# A nanobody against a Burkholderiaceae thioredoxin family protein

The surface this nanobody covers is mostly helical and rich in acidic side chains, with a small nonpolar patch among them and loops at its edge. It belongs to a thioredoxin family protein from Burkholderiaceae. The structures here are modeled, so every effect on binding is a prediction rather than a measurement.

Target sequence: MRSNYLSATDETFEDIVLKSDVPVLLDFWAPWCSPCLALGRVLDVLLPDYEGKVVLVKVNSDQNPKLCEKHKVRGIPRLSLYRNGTEVELIEERTQGRLERFFDERFG

Starting binder: QLQLVESGGGLVQAGGSMRLSCAASGTGVIGSMGWHRQAPGKQRELVAKIYEALPTIDDSVKGRFTISRDNTKNTVYLQMNSLKVEDTAVYYCAARLKADRGKKYWGQGTQVTVSS

Modelled complex:
């Protein structure tokens, strides 16, 4: 199984997310979080269709408390869209159909 | 450019099974393949998609429908078991080329009608 994402930390977030030349899907998750893993499996199937148009960046919530505070993370998974260094949308969609439609509308 | 040809639709009694097939022909390496459906008066909705060997299946049909793919024939299958009247819809095959990301190719659709 291929994993096509970057990981960001409190120390690397600026370079990986804020300075990204393409839109960023920002996914706060943890290894113990079953819904986070389920979302990841859906994204593994969907995101290859948008290669080069968006990048998935994951943040481990347990290891990056400053990013969690900055984004006011209250529960995980938390998925959002960054464009040009700004968080522009919080993504509530979780099903493959709704996520595919969301991605087609923004990146299609 | 891809052309997609569906087969396998028709009339079936509730509780029955049906298998849809969709063969892709054309140039290029195929990325994802999948099935959408559109019931009368409803939006077209994703039913199942497969990228390489990884499937995703809509919760409403999970456990009843299975998607599979034969990469040597560029063919995707939707096995539909325990069919319900609510599954009545036009089923559309969809596919994307790896090189032509963002462009989705569609089949003409095949009617599936589930009678009680």
């Amino acid at each position: 199984m291929r994993s096509n994402y970057l990981s960001a930390t409190d120390e690397t977030f600026e370079d990986i997310v804020l300075k990204s030349d393409v839109p960023v899907l920002l996914d706060f998750w943890a290894p113990w979080c079953s819904p986070c893993l389920a979302l990841g499996r859906v994204l593994d199937v969907l995101l290859p269709d948008y290669e080069g148009k968006v990048v998935l960046v994951k943040v481990n919530s347990d290891q990056n408390p400053k990013l969690c505070e900055k984004h006011k993370v209250r529960g995980i998974p938390r998925l959002s869209l960054y464009r040009n260094g700004t968080e522009v949308e919080l993504i509530e969609e979780r099903t493959q159909g709704r996520l595919e439609r969301f991605f087609d509308e923004r990146f299609g | 450019q891809l052309q997609l040809v569906e087969s396998g639709g028709g009339l079936v009694q509730a509780g029955g099974s049906m298998r849809l097939s969709c063969a892709a022909s054309g140039t290029g390496v195929i990325g994802s393949m999948g099935w959408h459906r559109q019931a009368p008066g409803k939006q077209r909705e994703l039913v199942a998609k497969i990228y390489e060997a990884l499937p995703t299946i809509d919760d409403s049909v999970k456990g009843r429908f299975t998607i599979s793919r034969d990469n040597t024939k560029n063919t995707v299958y939707l096995q539909m078991n325990s069919l319900k009247v609510e599954d009545t819809a036009v089923y559309y095959c969809a596919a994307r080329l790896k090189a032509d990301r963002g462009k989705k190719y569609w089949g003409q659709g095949t009617q599936v009608t589930v009678s009680s």

Numbering runs sequentially along each chain and follows no antibody scheme.

At the start, the binder's CDR2 covers the patch around target Val45 with Lys49, Tyr51, Leu54 and Thr56. The target's Asp49, Glu51, Glu100 and Asp104 form salt bridges with binder Lys49 and the CDR3 residues Arg96, Arg101 and Lys104. The framework also takes part, with binder Leu46 resting against target Gln96, Gly97 and Glu100.

Each step mutates the template, meaning the best design so far, and is compared with it.

## 1. Tyr51Arg

If the binder takes on Tyr51Arg, its engagement with the target is predicted to be impaired. In CDR2, Tyr51 lies against target Val45 and Pro48, while the arginine variant cannot be placed reliably. A flexible, charged side chain is probably a poor substitute for a ring on this nonpolar surface. The template keeps tyrosine.

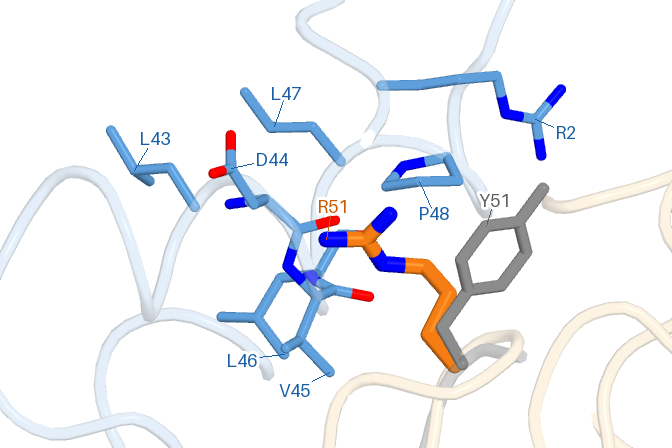
Tyr51Arg laid onto the template's pose, with the old side chain gray, the new one orange, and target residues including Val45 and Pro48 blue. Only one of the repeated predictions is pictured each time, with dashes for its possible hydrogen bonds; the text follows the consensus of the predictions, so the two can differ.

## 2. Ser32Ala

When Ser32Ala is introduced into the template, predicted binding declines sharply. Ser32 in CDR1 forms a hydrogen bond with target Asp49. Alanine lacks only the hydroxyl, yet the variant has no dependable pose, which suggests that this small polar contact helps anchor the binder. Serine stays.

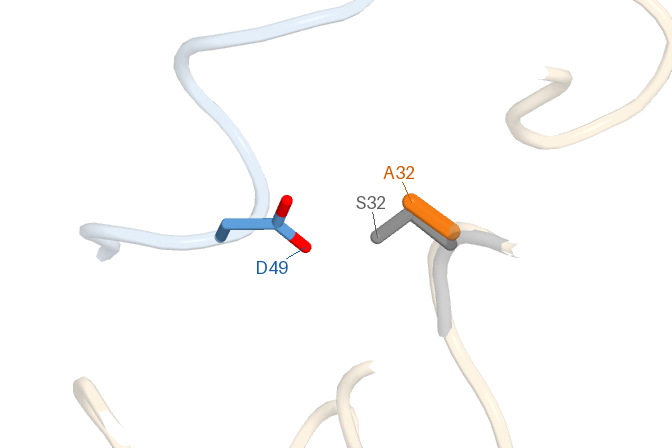
Ser32Ala laid onto the template's pose, beside target Asp49.

## 3. Ile57Tyr

Ile57Tyr is evaluated for its effect on binding, and the prediction is favorable. Ile57 in CDR2 hydrogen-bonds to target Gln96 through its backbone. Tyrosine only grazes that residue, but binder Leu46 gains a backbone hydrogen bond to it. The benefit may therefore come from how the binder sits, more than from any contact of the ring. Tyr57 enters the template.

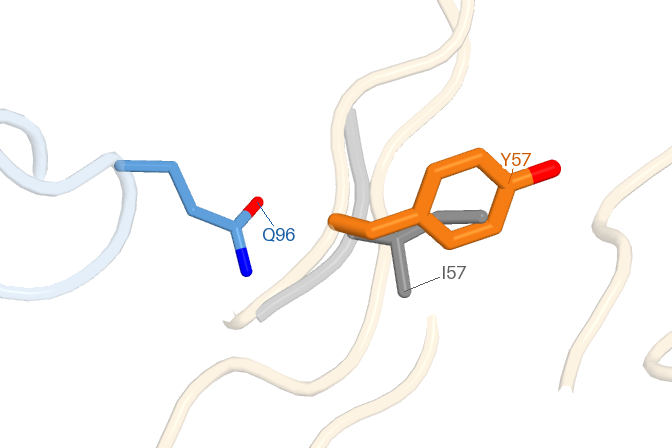
Ile57Tyr beside target Gln96.

## 4. Tyr51Leu

If the binder takes on Tyr51Leu, its engagement is expected to be severely impaired. The ring that covers target Val45 and Pro48 is gone, and the model finds no convincing placement. Since leucine is nonpolar, hydrophobicity alone seems insufficient here, and tyrosine's reach and flat face may matter. The mutation is dropped.

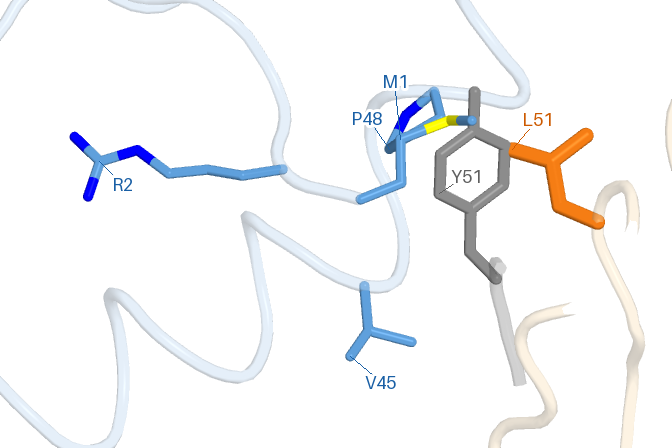
Tyr51Leu with target Met1, Arg2, Val45 and Pro48.

## 5. Arg96Met

When Arg96Met is introduced, modeled binding holds roughly steady. Arg96 in CDR3 leans on target Asp49 and forms salt bridges with it and with target Asp104. Methionine keeps only the packing against Asp49. Those bridges apparently add little net benefit, perhaps because charged groups must give up water to pair. The template retains Arg96.

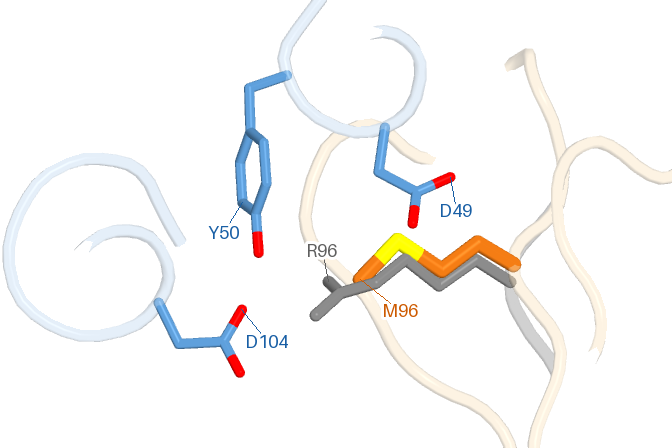
Arg96Met with target Asp49, Tyr50 and Asp104.

## 6. Ala53Gly

For Ala53Gly, the computed effect on binding is unfavorable. Neither residue at this CDR2 position touches the target consistently, so the contacts do not explain the result. Glycine may loosen a loop that has to position several interface side chains. It is not carried forward.

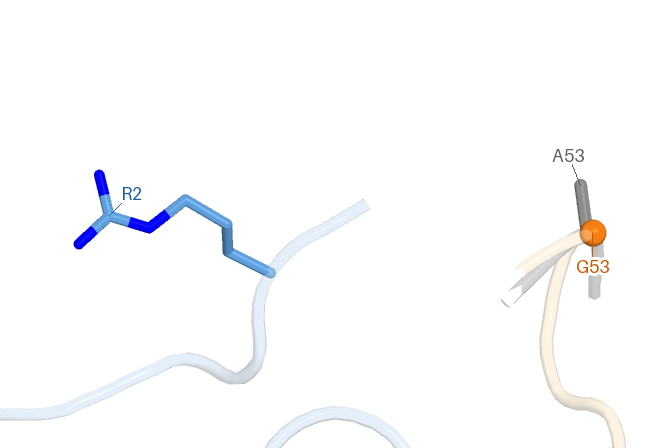
Ala53Gly near target Arg2.

## 7. Thr56Val

If the binder takes on Thr56Val, its engagement is predicted to suffer greatly. Thr56 in CDR2 sits against target Val45 and Gln96, whereas the valine variant's position is uncertain. The two side chains have nearly the same shape, with a methyl replacing a hydroxyl, so polarity is the likely issue. Threonine remains.

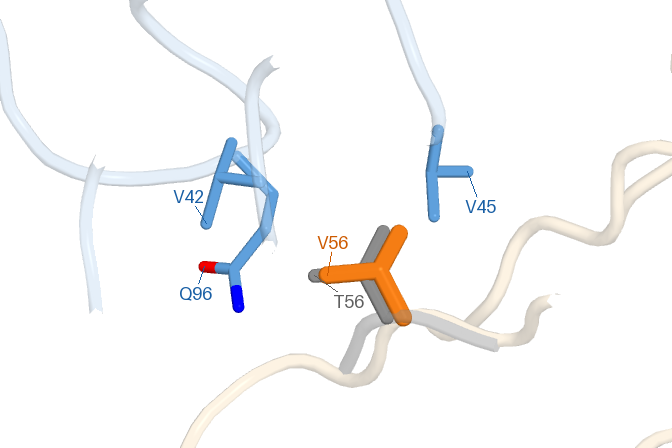
Thr56Val with target Val42, Val45 and Gln96.

## 8. Tyr51His/Ala53Glu

When Tyr51His/Ala53Glu is introduced, predicted binding falls steeply. In the template, Tyr51 covers target Val45 and Pro48, and Ala53 has no lasting contact. The double mutant yields no trustworthy pose. The earlier losses at position 51 cast suspicion on the smaller, more polar histidine, but this step cannot separate the mutations. Neither is kept.

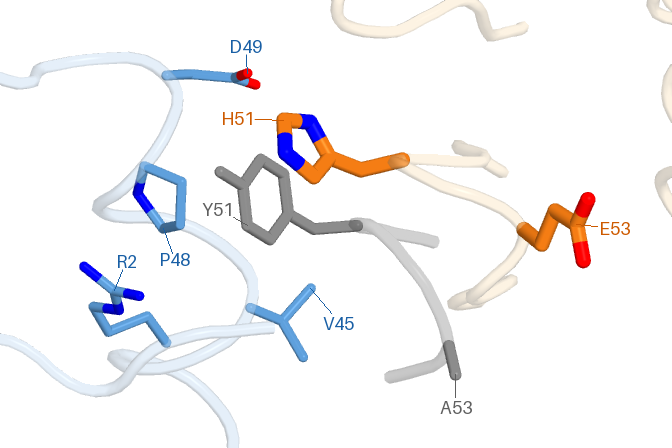
Tyr51His/Ala53Glu with target Arg2, Val45, Pro48 and Asp49.

## 9. Ala53Asp

Ala53Asp is assessed for its effect on binding, and the prediction is favorable. Like alanine, aspartate makes no steady target contact in this model, although binder Tyr57 gains a backbone hydrogen bond to target Gln96. Attraction to the nearby target Arg2, or a change in the loop's preferred shape, could contribute. Asp53 joins the template.

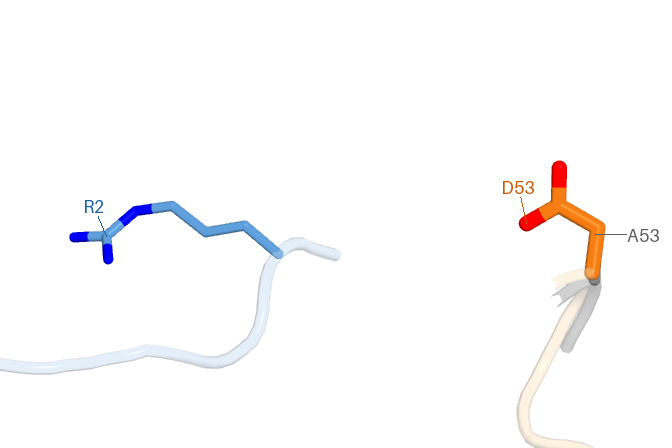
Ala53Asp near target Arg2.

## 10. Arg101Pro

If the binder takes on Arg101Pro, its engagement is expected to be much weaker. In the current template, this CDR3 arginine rests against target Lys53 and hydrogen-bonds to it through the binder's backbone. Proline gives up both contacts and lies against target Asp49 instead. Its ring restricts the backbone, perhaps in a way that this version of the loop accommodates poorly. The template is unchanged.

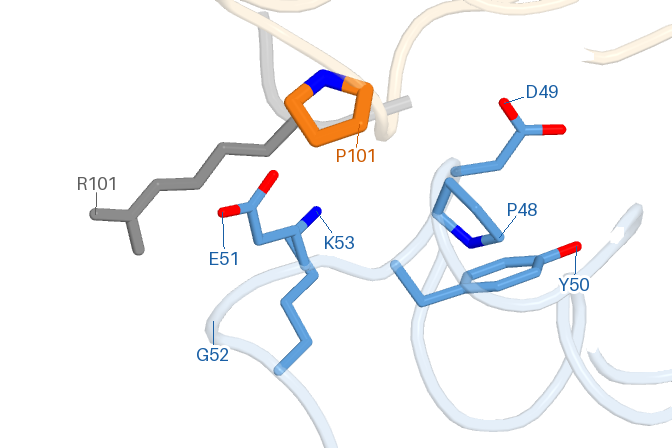
Arg101Pro beside the target stretch from Pro48 to Lys53.

## 11. Pro55Thr

When Pro55Thr is introduced, modeled binding improves. Both residues merely brush target Val45, and the contacts change elsewhere: binder Leu54 gains packing against target Asp44, while binder Arg96 loses a salt bridge to target Glu100. Removing the proline's constraint may let CDR2 settle more comfortably. Thr55 is carried forward.

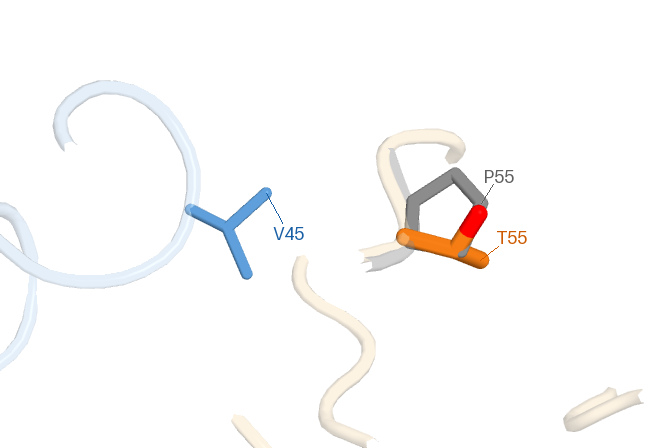
Pro55Thr beside target Val45.

## 12. Arg101Ile

For Arg101Ile, the computed effect on binding is about neutral. The binder's Arg101 now hydrogen-bonds to the backbone of target Pro48 and pairs with target Glu51. Isoleucine replaces these polar contacts with packing against target Tyr50 and Glu51. The trade appears even, suggesting that this edge of the site does not demand a positive charge. The template keeps arginine.

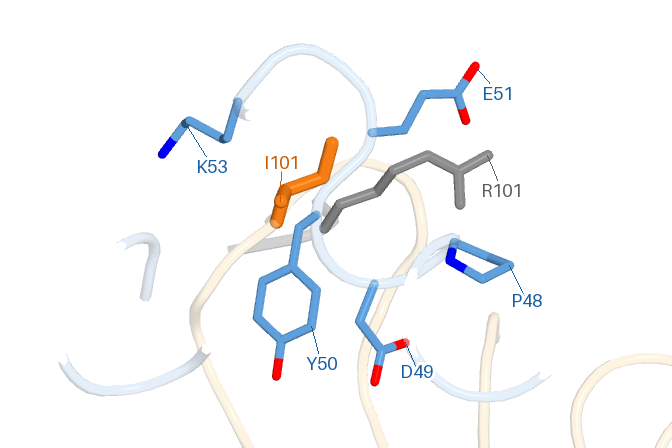
Arg101Ile with target residues including Pro48, Tyr50 and Glu51.

## 13. Thr56Val

If the template, now carrying Asp53 and Thr55, takes on Thr56Val, its predicted engagement is again severely impaired. This time the variant can be placed: valine keeps threonine's contacts with target Val45 and Gln96 and adds target Val42. The packing does not explain the loss. The hydroxyl may support the loop's shape or interact with water, and an added nonpolar contact seems no compensation. Thr56 stays.

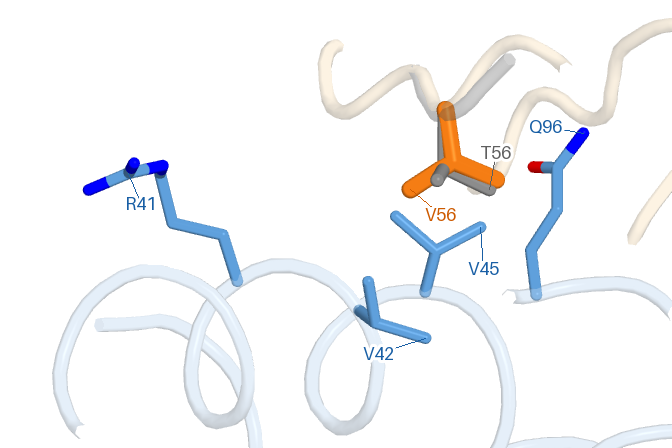
Thr56Val with target Arg41, Val42, Val45 and Gln96.

## 14. Arg96Asn/Arg101Pro

When Arg96Asn/Arg101Pro is introduced, predicted binding improves. Asn96 still leans on target Asp49 but lacks the salt bridges to it and to target Asp104. Pro101 exchanges arginine's polar contacts with target Pro48 and Glu51 for packing against target Tyr50, Glu51 and Lys53. Next to it, binder Gly102 gains a backbone-to-backbone hydrogen bond with target Asp49.

Compare step 10, where the same proline fares badly. A shorter residue at position 96 may let CDR3 adopt a shape that suits it. However, Arg96Asn is never tested alone, and the template has also gained Thr55, so neither mutation can take the credit. Both enter the template.

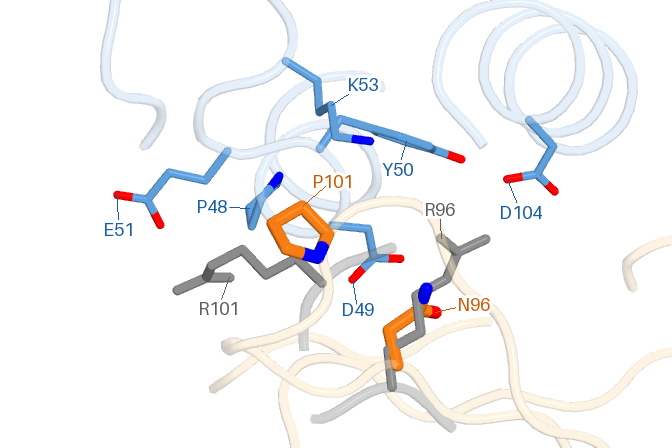
Arg96Asn/Arg101Pro with target residues including Asp49, Tyr50, Glu51, Lys53 and Asp104.

## 15. Tyr57Pro

Tyr57Pro is evaluated for its effect on binding, and the prediction is unfavorable. The backbone hydrogen bond to target Gln96 survives, so the contacts offer no explanation. Proline may strain this end of CDR2, or the tyrosine may provide support within the binder. Tyr57 remains.

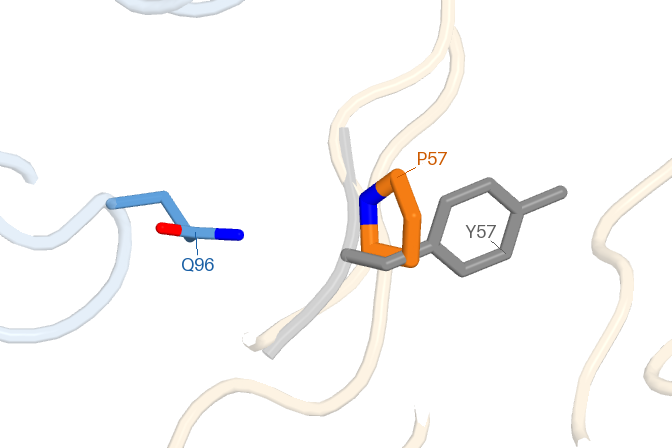
Tyr57Pro beside target Gln96.

## 16. Leu54Gln

If the binder takes on Leu54Gln, its engagement is expected to drop sharply. Leu54 in CDR2 now lies against target Arg2 and Asp44, and the glutamine variant has no reliable pose. Charged residues also have nonpolar carbons, and leucine probably covers these better than a polar amide can. The template keeps leucine.

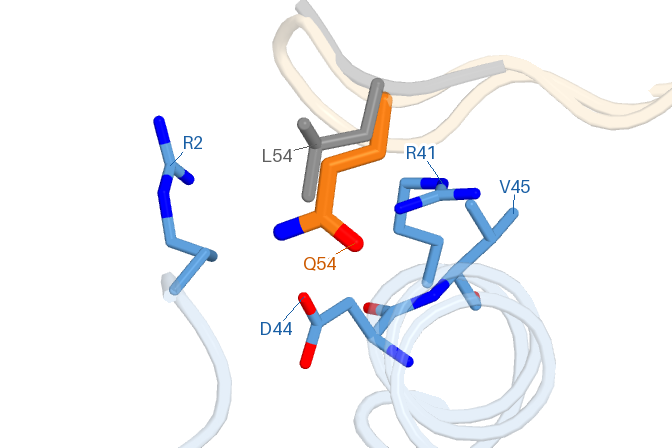
Leu54Gln laid onto the template's pose, with target Arg2, Arg41, Asp44 and Val45.

## 17. Lys49Arg

When Lys49Arg is introduced, modeled binding declines greatly. This CDR2 lysine lays its chain against target Val45 and Leu46 while bridging target Asp49 and Glu100. Arginine keeps the salt bridges and the Val45 contact but loses target Leu46. Elsewhere, binder Ser32 gains a backbone hydrogen bond to target Asp49, and binder Lys104 gains packing against target Glu100. Despite these additions, the broader guanidinium group probably fits the site poorly. Lysine stays.

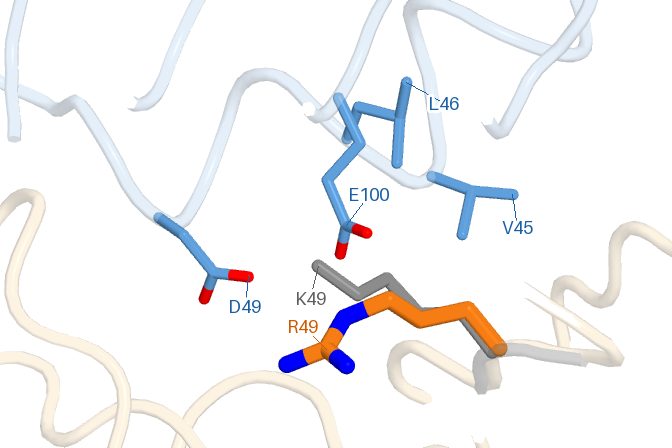
Lys49Arg with target Val45, Leu46, Asp49 and Glu100.

## 18. Leu54Val

For Leu54Val, the computed effect on binding is unfavorable. Valine touches target Val45 in place of leucine's partners, target Arg2 and Asp44. The loss is milder than with glutamine, which suggests that nonpolar character helps but that leucine's length matters too. The mutation is not kept.

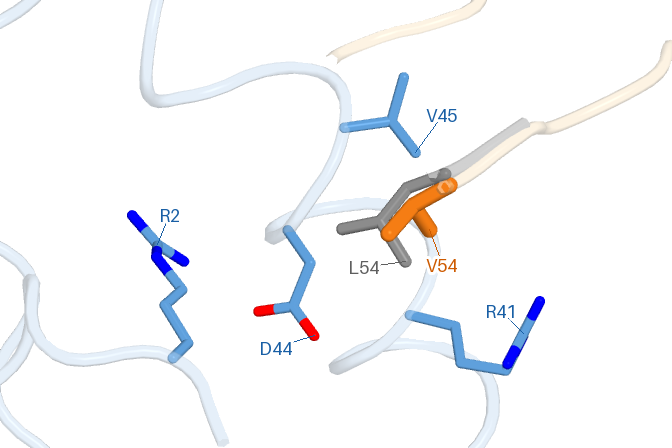
Leu54Val with target Arg2, Arg41, Asp44 and Val45.

## The resulting design and the target's preferences

The best design of the series is the template from step 14, which carries Ala53Asp/Pro55Thr/Ile57Tyr/Arg96Asn/Arg101Pro. It is predicted to bind far better than the start. Its interface is modeled with confidence and includes a salt bridge between binder Asp53 and target Arg2.

Final binder: QLQLVESGGGLVQAGGSMRLSCAASGTGVIGSMGWHRQAPGKQRELVAKIYEDLTTYDDSVKGRFTISRDNTKNTVYLQMNSLKVEDTAVYYCAANLKADPGKKYWGQGTQVTVSS

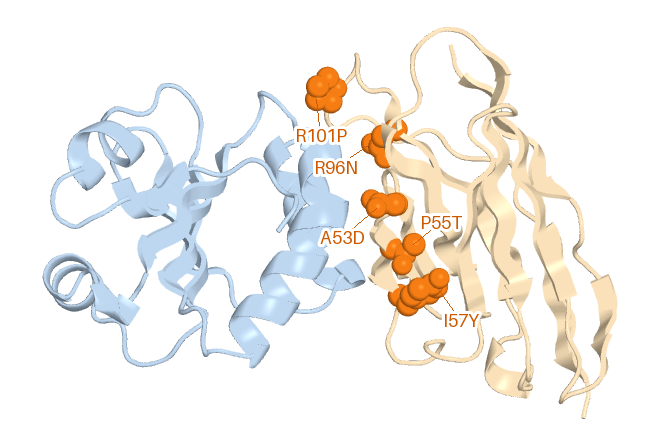
The final complex, with the target pale blue, the binder pale orange, and the side chains that differ from the start as orange spheres.

The predictions favor a binder that fits closely around target Val45 and Asp49. The binder positions that appear to carry this interface are Ser32, with its hydroxyl; Lys49, with a slender chain and a positive tip; Tyr51, with a broad ring; Leu54, with nonpolar reach; and Thr56, with a small, polar, branched side chain. The binder's His36, Arg44, Leu46, Val47 and Lys104 meet the target helix from Gln96 to Asp104, although no mutation tests them.

Around this core, the models prefer Asp53, Thr55 and Tyr57 in CDR2, possibly in part for how they seat the loop. In CDR3 they prefer Asn96 and Pro101 together, with packing and a neighboring backbone hydrogen bond in place of arginine salt bridges, even on this acidic surface.

The predictions argue against glycine at binder position 53, proline at 57, and proline at 101 without its accompanying changes. They also disfavor replacing Tyr51 or making Leu54 shorter or polar. Above all, they warn against assuming that a conservative mutation is safe in the core, where Ser32Ala, Thr56Val and Lys49Arg each carry a large predicted cost.